# Design review: a minibinder for the TipAS antibiotic-recognition domain-containing protein

Target sequence, which may be a single domain of the protein: MKPILSRPQLNYTKAKTKFEDRAKVLEKKIEETQKLQEITEEVMEGLVLETGFHDAYVALTQAENELIEWSRVTMKHEKEYKDNKEAIDNFYSNVNASPELRAQLINLAMKVR

Starting minibinder, 80 residues: MKRKINAELFAKAVRYIYAYRTGKKPGEVSEEEFEEGKRQYEEMKEEDEKNGGPSERRRFLFNLLLEFLLIRELFERRRR

In silico complex, binder last:
């Protein structure tokens, strides 16, 4: 039996897959375009948009934000949260201050049942 | 803007960011690649200051390069 993902967990998973796909498309397009012309900043701006990488990047970031918030709300119903309220609240308050902490929170949020 | 960008470095940055953001193991970033990334970042920053700030499209490229540099620094700290 596969674990059932919540809607935020499923949306994050889909956004992550799309981001991976668009990043690979962009990388390939950069390499192909470089063989045909000099890539200026303006050309690169166009490639980022036309490959869908920009949109996928924004969508992943939004899905991450929603997943983190869902996990915070879900955590408030846990016995562990009630026993460790101050420490857990502080952990979530600092999420935007550290990319490493943000990544750790996303990994933890994907483990919430 | 008519400014050149190091396309090979930028493609590497995209790969590195993608690996980090998706929980995969990124390839290595040589000291030469890291220093080139810093040079590109500083050039873009200096040009934007002369021009009163970046456009939205240019800001996205600038932020990607910055993210690449920050992620590389995080990996170097973890290896200590």
């Amino acid at each position: 039996m596969k674990p059932i993902l919540s809607r935020p967990q499923l949306n994050y998973t889909k956004a992550k897959t799309k981001f991976e796909d668009r990043a690979k498309v962009l990388e390939k397009k950069i390499e192909e375009t470089q063989k045909l012309q000099e890539i200026t900043e303006e050309v690169m701006e166009g490639l980022v948009l036309e490959t869908g990488f920009h949109d996928a990047y924004v969508a992943l970031t939004q899905a991450e934000n929603e997943l983190i918030e869902w996990s915070r709300v879900t955590m408030k119903h846990e016995k562990e949260y009630k026993d460790n309220k101050e420490a857990i609240d502080n952990f979530y308050s600092n999420v935007n201050a550290s990319p490493e902490l943000r990544a750790q929170l996303i990994n933890l949020a994907m483990k919430v049942r | 803007m008519k400014r050149k960008i190091n396309a090979e470095l930028f493609a590497k940055a995209v790969r590195y960011i993608y690996a980090y953001r998706t929980g995969k193991k990124p390839g290595e970033v040589s000291e030469e690649e890291f220093e080139e990334g810093k040079r590109q970042y500083e050039e873009m920053k200096e040009e934007d200051e002369k021009n009163g700030g970046p456009s939205e499209r240019r800001r996205f490229l600038f932020n990607l390069l910055l993210e690449f540099l920050l992620i590389r620094e995080l990996f170097e700290r973890r290896r200590r």

The site is mostly helical, with a loop at target E38, I39 and T40. It combines hydrophobic residues, including F19, I30, M44, V48, F53 and Y57, with many glutamates. The binder's N-terminal loop runs along the target loop, its helix 1 meets the stretch from target K16 to I30, and its helix 3 lies against target E41 to Y57.

Every structure and binding outcome here is computed, and none is measured. Each mutant is made from and compared with the baseline, the best design up to that point.

## 1. R3L+F60L

Were the binder to take on R3L+F60L, the predicted result would be a large loss of binding. In the baseline, binder R3 forms a salt bridge and a backbone hydrogen bond with target E41, while binder F60 rests against target V48, F53, H54 and Y57. Leucine offers neither the charge nor the aromatic ring. The mutant cannot be placed reliably, so either loss could be responsible.

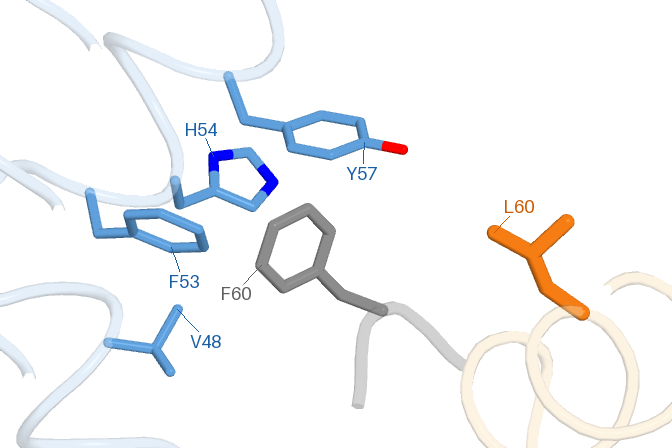
F60L overlaid on the baseline pose near target V48, F53, H54 and Y57, with the old side chain gray, the new one orange and target residues blue. Throughout, dashed lines are the polar contacts of just the one model drawn; some don't hold up in repeat predictions, and the text doesn't count them.

## 2. K2L+I5F

K2L+I5F likely disfavors complex formation strongly. Binder K2 only grazes target T40, but binder I5 hydrogen-bonds to the backbone of target I39 and nestles among I39, T40, E41 and M44. No dependable pose emerges. A phenyl ring may be too bulky here, although its effect cannot be separated from that of K2L.

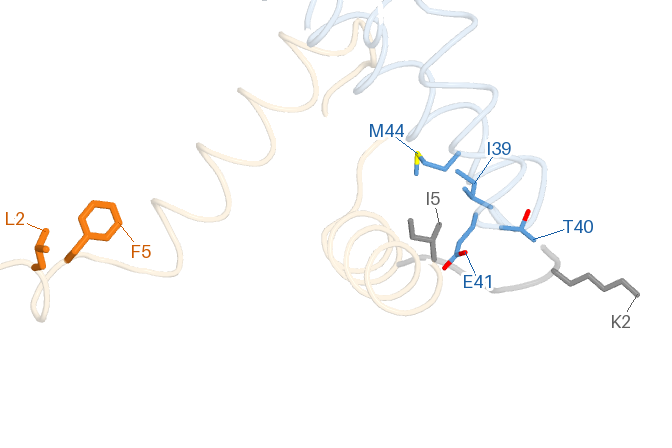
K2L+I5F overlaid on the baseline pose, with target I39, T40, E41 and M44.

## 3. I17T+R57M

The I17T+R57M variant's engagement with the target likely fades. Binder M57 keeps the arginine's contacts with target E45 and L49 and adds V48 and H54, while binder T17 gives up a light touch on target F19. Binder Y20 and L74 gain contacts around target P99, but target Y57 loses its hydrogen bond from binder R21 and its packing with binder L64. That disturbance may outweigh the gains, and the starting design remains the baseline.

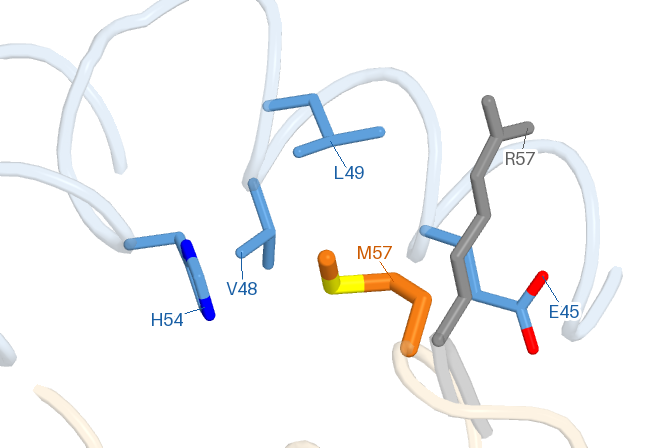
R57M beside target E45, V48, L49 and H54.

## 4. R57L+L70E

With R57L+L70E, the expected result is an improvement in binding. In helix 3, binder L57 retains target E45 and L49 and reaches H54, while position 70 has no lasting contact before or after. Binder Y20 also gains a hydrogen bond to the backbone of target P99. Leucine plausibly suits this partly nonpolar patch, but mutant 3 makes similar gains and fares worse, so they are an incomplete explanation. Both substitutions enter the baseline.

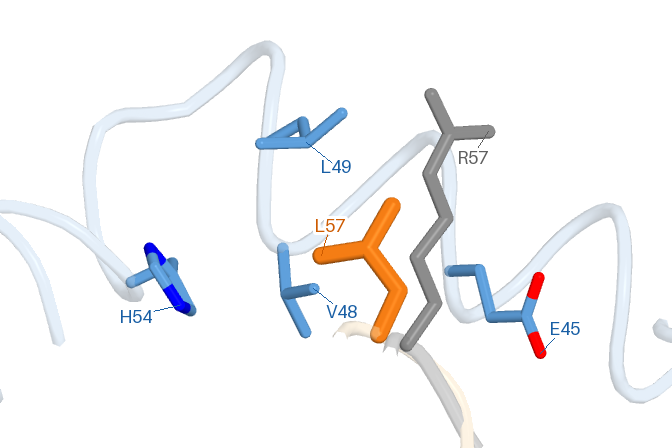
R57L beside target E45, V48, L49 and H54.

## 5. E8P+Y18E

E8P+Y18E likely favors complex formation. Binder P8 turns a glancing contact with target Q34 into packing, near the start of helix 1, where proline is often tolerated. Binder E18 keeps target F19, E20 and A23, loses K24 and brings a negative charge close to E20, while binder L57 lets go of target H54. The proline may supply the benefit, but these mixed contacts do not establish it. Both substitutions carry forward.

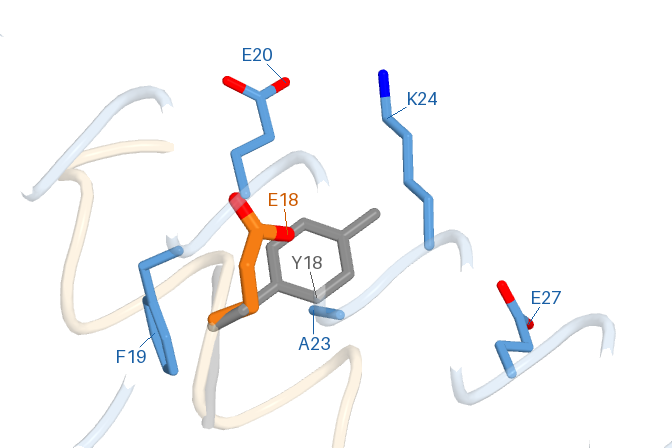
Y18E with target F19, E20, A23, K24 and E27.

## 6. M1S+R72Y

The M1S+R72Y variant's engagement with the target likely intensifies. Neither the binder's N-terminal residue nor position 72 in helix 3 holds a persistent target contact, before or after, and binder Y20 loses a hydrogen bond to the backbone of target E100. The contacts do not explain the gain. Both substitutions join the baseline.

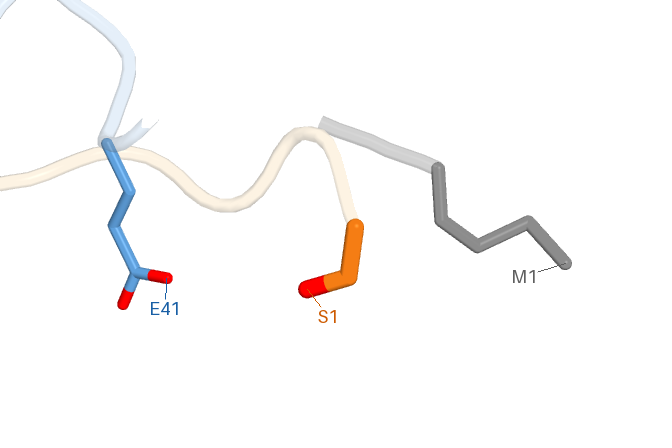
M1S near target E41, with the earlier binder overlaid on the mutant's pose.

## 7. V14R+R21Q

Were the binder to adopt V14R+R21Q, predicted binding would fall sharply. Binder V14 sits against target A23, L26 and F53, a nonpolar spot that seems ill suited to a long, charged side chain. Binder R21 lies along target F19 and L60, hydrogen-bonds to Y57 and T61, and pairs with E64, a salt bridge glutamine cannot make. Either change might explain why the mutant has no trustworthy pose.

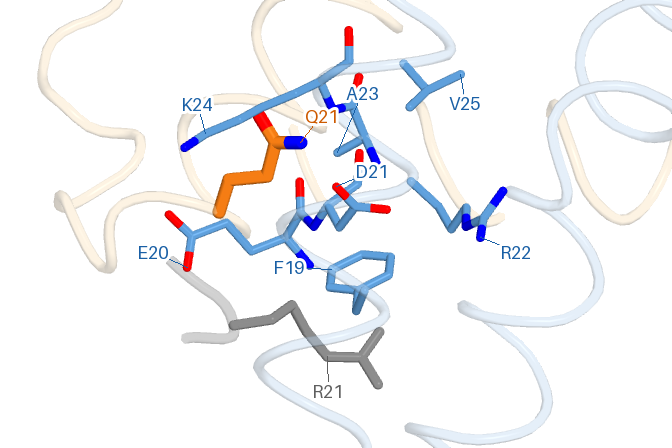
R21Q overlaid on the baseline pose, with target F19 through V25.

## 8. I5P+F60I

I5P+F60I likely disfavors complex formation by a wide margin. Proline lacks an amide hydrogen and constrains the chain, which could upset the backbone pairing of binder position 5 with target I39. Isoleucine at binder position 60 removes the ring that meets target F53, H54 and Y57. Both explanations are inferences, since the mutant's placement is uncertain.

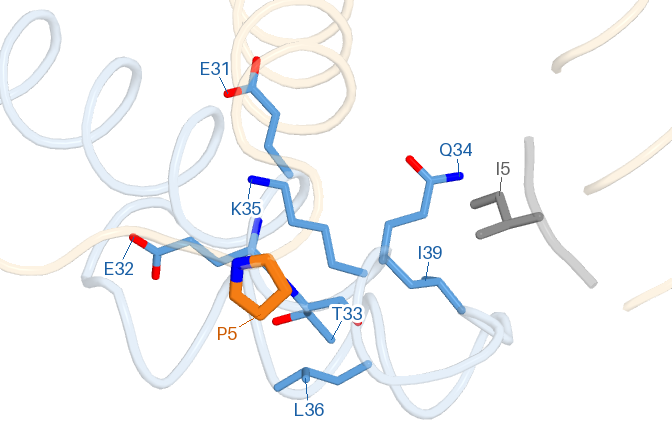
I5P overlaid on the baseline pose, with target E31 through L36 and I39.

## 9. A7F+E67R

The A7F+E67R variant's engagement with the target likely fades severely. Binder A7 lies against target I39, where phenylalanine may not fit. Binder E67 contacts and hydrogen-bonds to target Y57, and arginine replaces its acceptor group with a longer donor of opposite charge. The modelled complex is too uncertain to show which matters more.

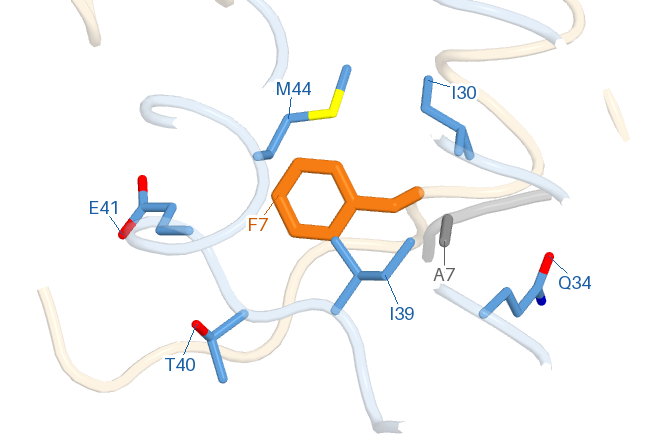
A7F with target I30, Q34, I39, T40, E41 and M44.

## 10. R15W+L57V

Were the binder to take on R15W+L57V, predicted binding would be about the same. Binder R15 contacts target A23 and K24 and forms a salt bridge with E27, whereas tryptophan only brushes E27. Binder V57 preserves packing with target E45 and L49. Elsewhere, binder S1 gains hydrogen bonds to target E41 and E42, and binder V14 reaches target E27. The salt bridge therefore seems dispensable, or at least replaceable. Neither substitution is kept.

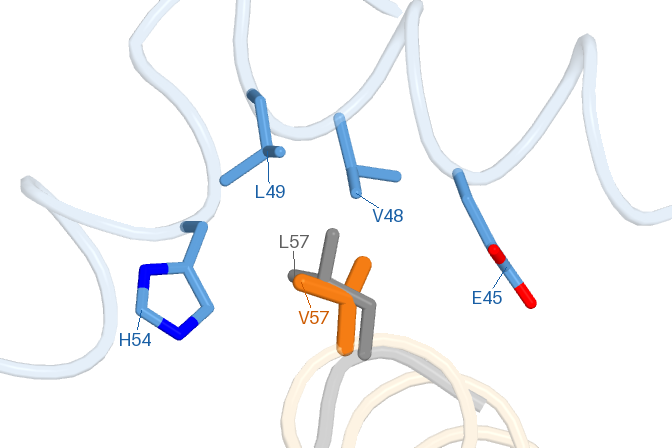
L57V beside target E45, V48, L49 and H54.

## 11. F60Q+E70R

F60Q+E70R likely works strongly against complex formation. Glutamine puts a polar amide where binder F60 covers target V48, F53, H54 and Y57, whereas binder E70 merely skims target P99. Losing the ring is the more plausible cause, although the mutant yields no reliable pose and the charge reversal may contribute.

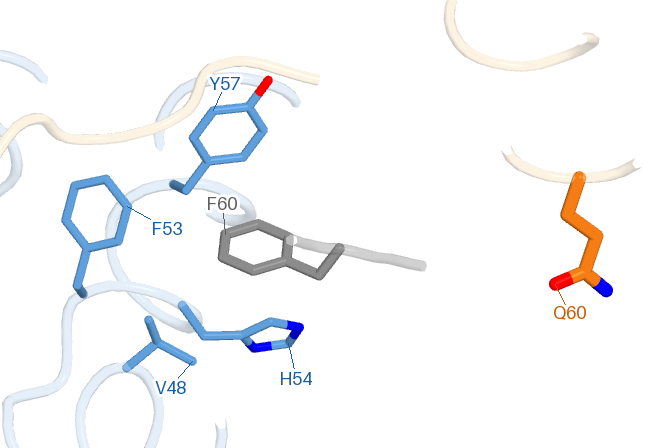
F60Q overlaid on the baseline pose, with target V48, F53, H54 and Y57.

## 12. R15K+F60L

The R15K+F60L variant's engagement with the target likely weakens. Binder L60 still reaches target V48 and H54 but loses F53 and Y57. Binder K15 keeps its positive charge yet loses the salt bridge to target E27 and the packing with A23 and K24. Target E41 gains a hydrogen bond from binder S1 but also a like-charged neighbor in binder E47. Since mutant 10 tolerates losing R15, the missing aromatic contacts are the stronger suspect.

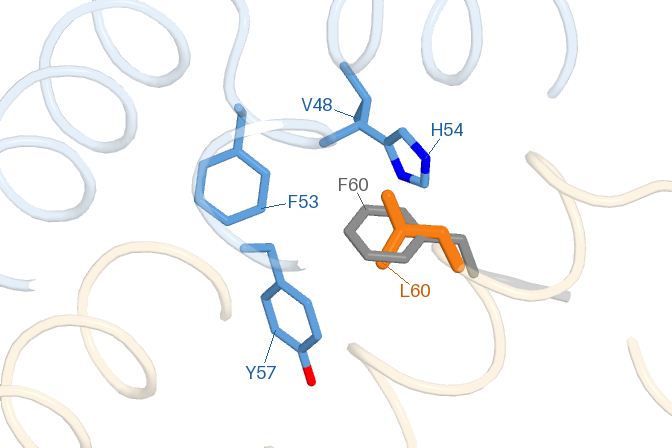
F60L with target V48, F53, H54 and Y57.

## 13. A7T+R21F

With A7T+R21F, the expected result is a major loss of binding. Phenylalanine at binder position 21 could in principle lie against target F19 and L60, but it cannot reproduce arginine's polar bonds to Y57, T61 and E64. Threonine at binder position 7 adds a branch next to target I39 and may crowd it. No convincing pose is available to test either idea.

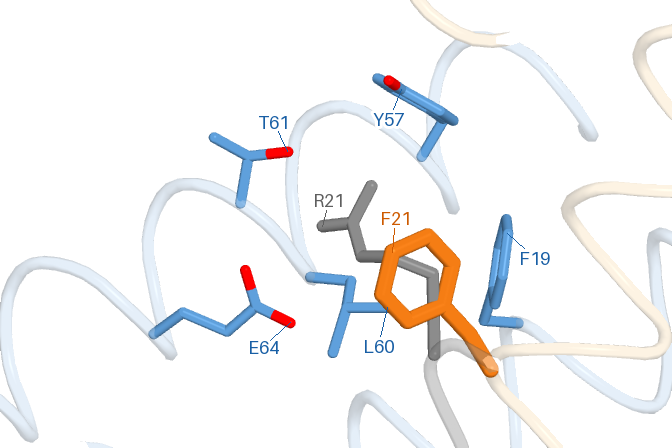
R21F overlaid on the baseline pose, with target F19, Y57, L60, T61 and E64.

## 14. E18D+R21L

E18D+R21L likely disfavors complex formation heavily. Aspartate shortens binder residue 18, which lies against target F19, E20 and A23, and is less suited to a helix. Leucine retains only the nonpolar character of binder R21's stem. The mutant's position is unresolved, but the result again fits a need for polar bonds to target Y57, T61 and E64.

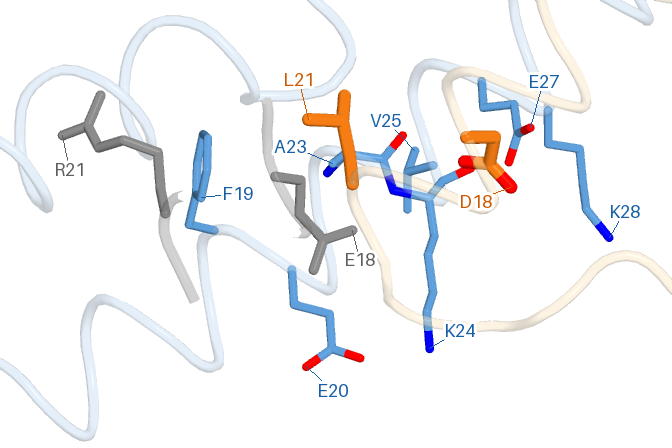
E18D+R21L overlaid on the baseline pose, with target residues including F19, E20, A23 and K24.

## 15. A11R+L64K

The A11R+L64K variant's engagement with the target likely drops steeply. Binder A11 faces target I30, and binder L64 leans on target F53 and Y57. Both substitutions put long, charged side chains on hydrophobic surface, and no credible pose results. The probable cost is crowding or buried charge, despite the many glutamates elsewhere in the site.

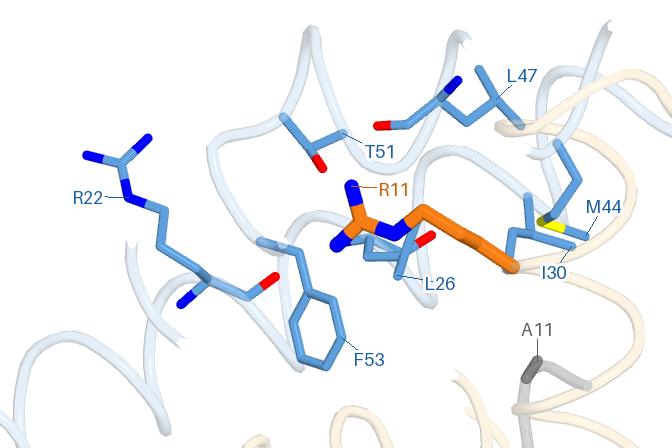
A11R overlaid on the baseline pose, with target residues including L26, I30, M44 and F53.

## 16. R3K+S55D

Were the binder to acquire R3K+S55D, predicted binding would be far weaker. In this baseline, binder R3 holds target E41 through packing and a backbone hydrogen bond, both of which lysine could in principle keep. Binder S55, in a loop, lightly touches target E45, so aspartate may introduce repulsion. Without a dependable pose, the size of the loss remains unexplained.

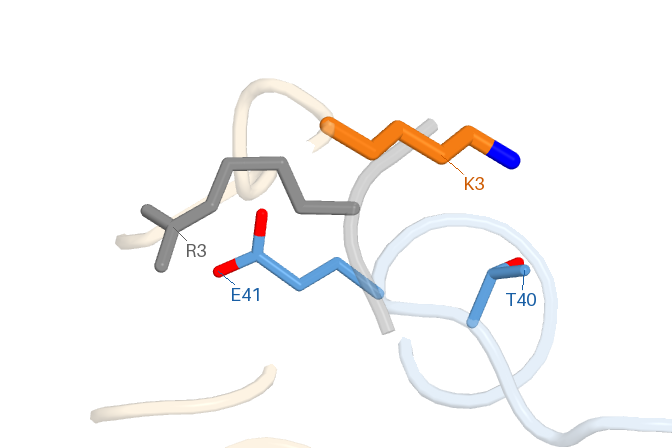
R3K beside target T40 and E41.

## 17. Y20L+E67D

Y20L+E67D likely disfavors complex formation. Binder Y20 rests on target P99 and hydrogen-bonds to its backbone, while leucine makes no lasting contact. The shorter binder D67 keeps the hydrogen bond to target Y57 but loses the packing. Binder T22 gains target E20, and binder L74 loses target E100. Reduced contact around both P99 and Y57 on the target may account for the decline.

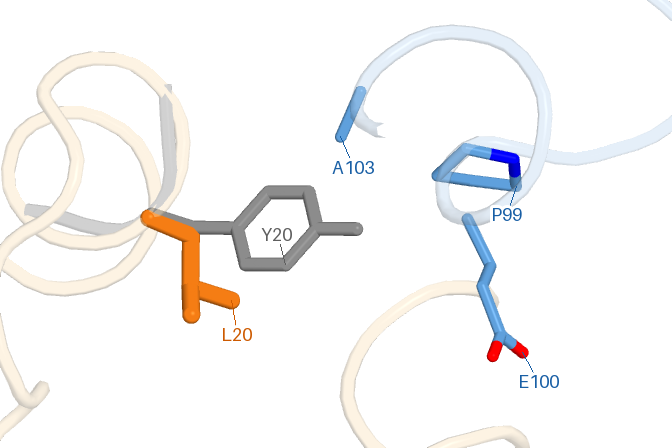
Y20L with target P99, E100 and A103.

## 18. E18P+R21H

The E18P+R21H variant's engagement with the target likely diminishes greatly. Unlike position 8, binder position 18 lies well into helix 1, where proline could distort the segment facing target F19, E20 and A23. Histidine is shorter than arginine and mostly neutral, making it an unlikely salt-bridge partner for target E64. The mutant cannot be positioned with confidence, and neither substitution is kept.

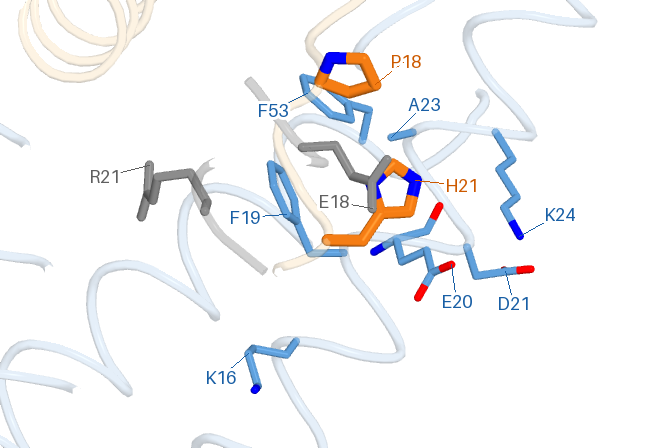
E18P+R21H overlaid on the baseline pose, with target residues including K16, F19, E20, A23 and F53.

## The best design

Mutant 6 is the best design overall, carrying M1S+E8P+Y18E+R57L+L70E+R72Y. It is predicted to bind far better than the starting design, and its interface is modelled with confidence.

Final sequence: SKRKINAPLFAKAVRYIEAYRTGKKPGEVSEEEFEEGKRQYEEMKEEDEKNGGPSELRRFLFNLLLEFLEIYELFERRRR

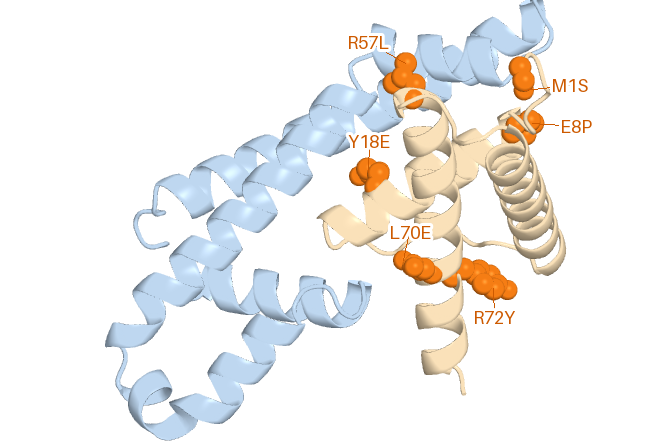
The whole final complex, with the target pale blue, the binder pale orange and side chains that differ from the start as orange spheres.

## What this target wants from a binder

The predictions most consistently favor keeping binder R21 and F60. Arginine combines a stem that packs against target F19 and L60 with a charged tip that bonds to Y57, T61 and E64. Phenylalanine spans target V48, F53, H54 and Y57. Every mutant replacing either fares worse, although substitutions always come in pairs and no single effect is isolated.

Around these anchors, the models favor small or aliphatic binder residues on nonpolar target surface: I5 and A7 at target I39, A11 at target I30, and V14 and L64 at target F53. They also favor preserving the backbone pairing of binder R3 and I5 with target E41 and I39, a tyrosine at binder position 20 for target P99, and a glutamate at binder position 67 for target Y57.

There appears to be more freedom at binder position 57, where leucine and valine both serve, and at positions 8 and 18, which accept proline and glutamate respectively. Binder positions 1, 70 and 72 make little contact and also change in mutants with better predicted binding. The predictions argue against bulk or charge at the close nonpolar contacts, proline in the paired loop or deep in helix 1, and, more tentatively, an added acidic residue beside target E45.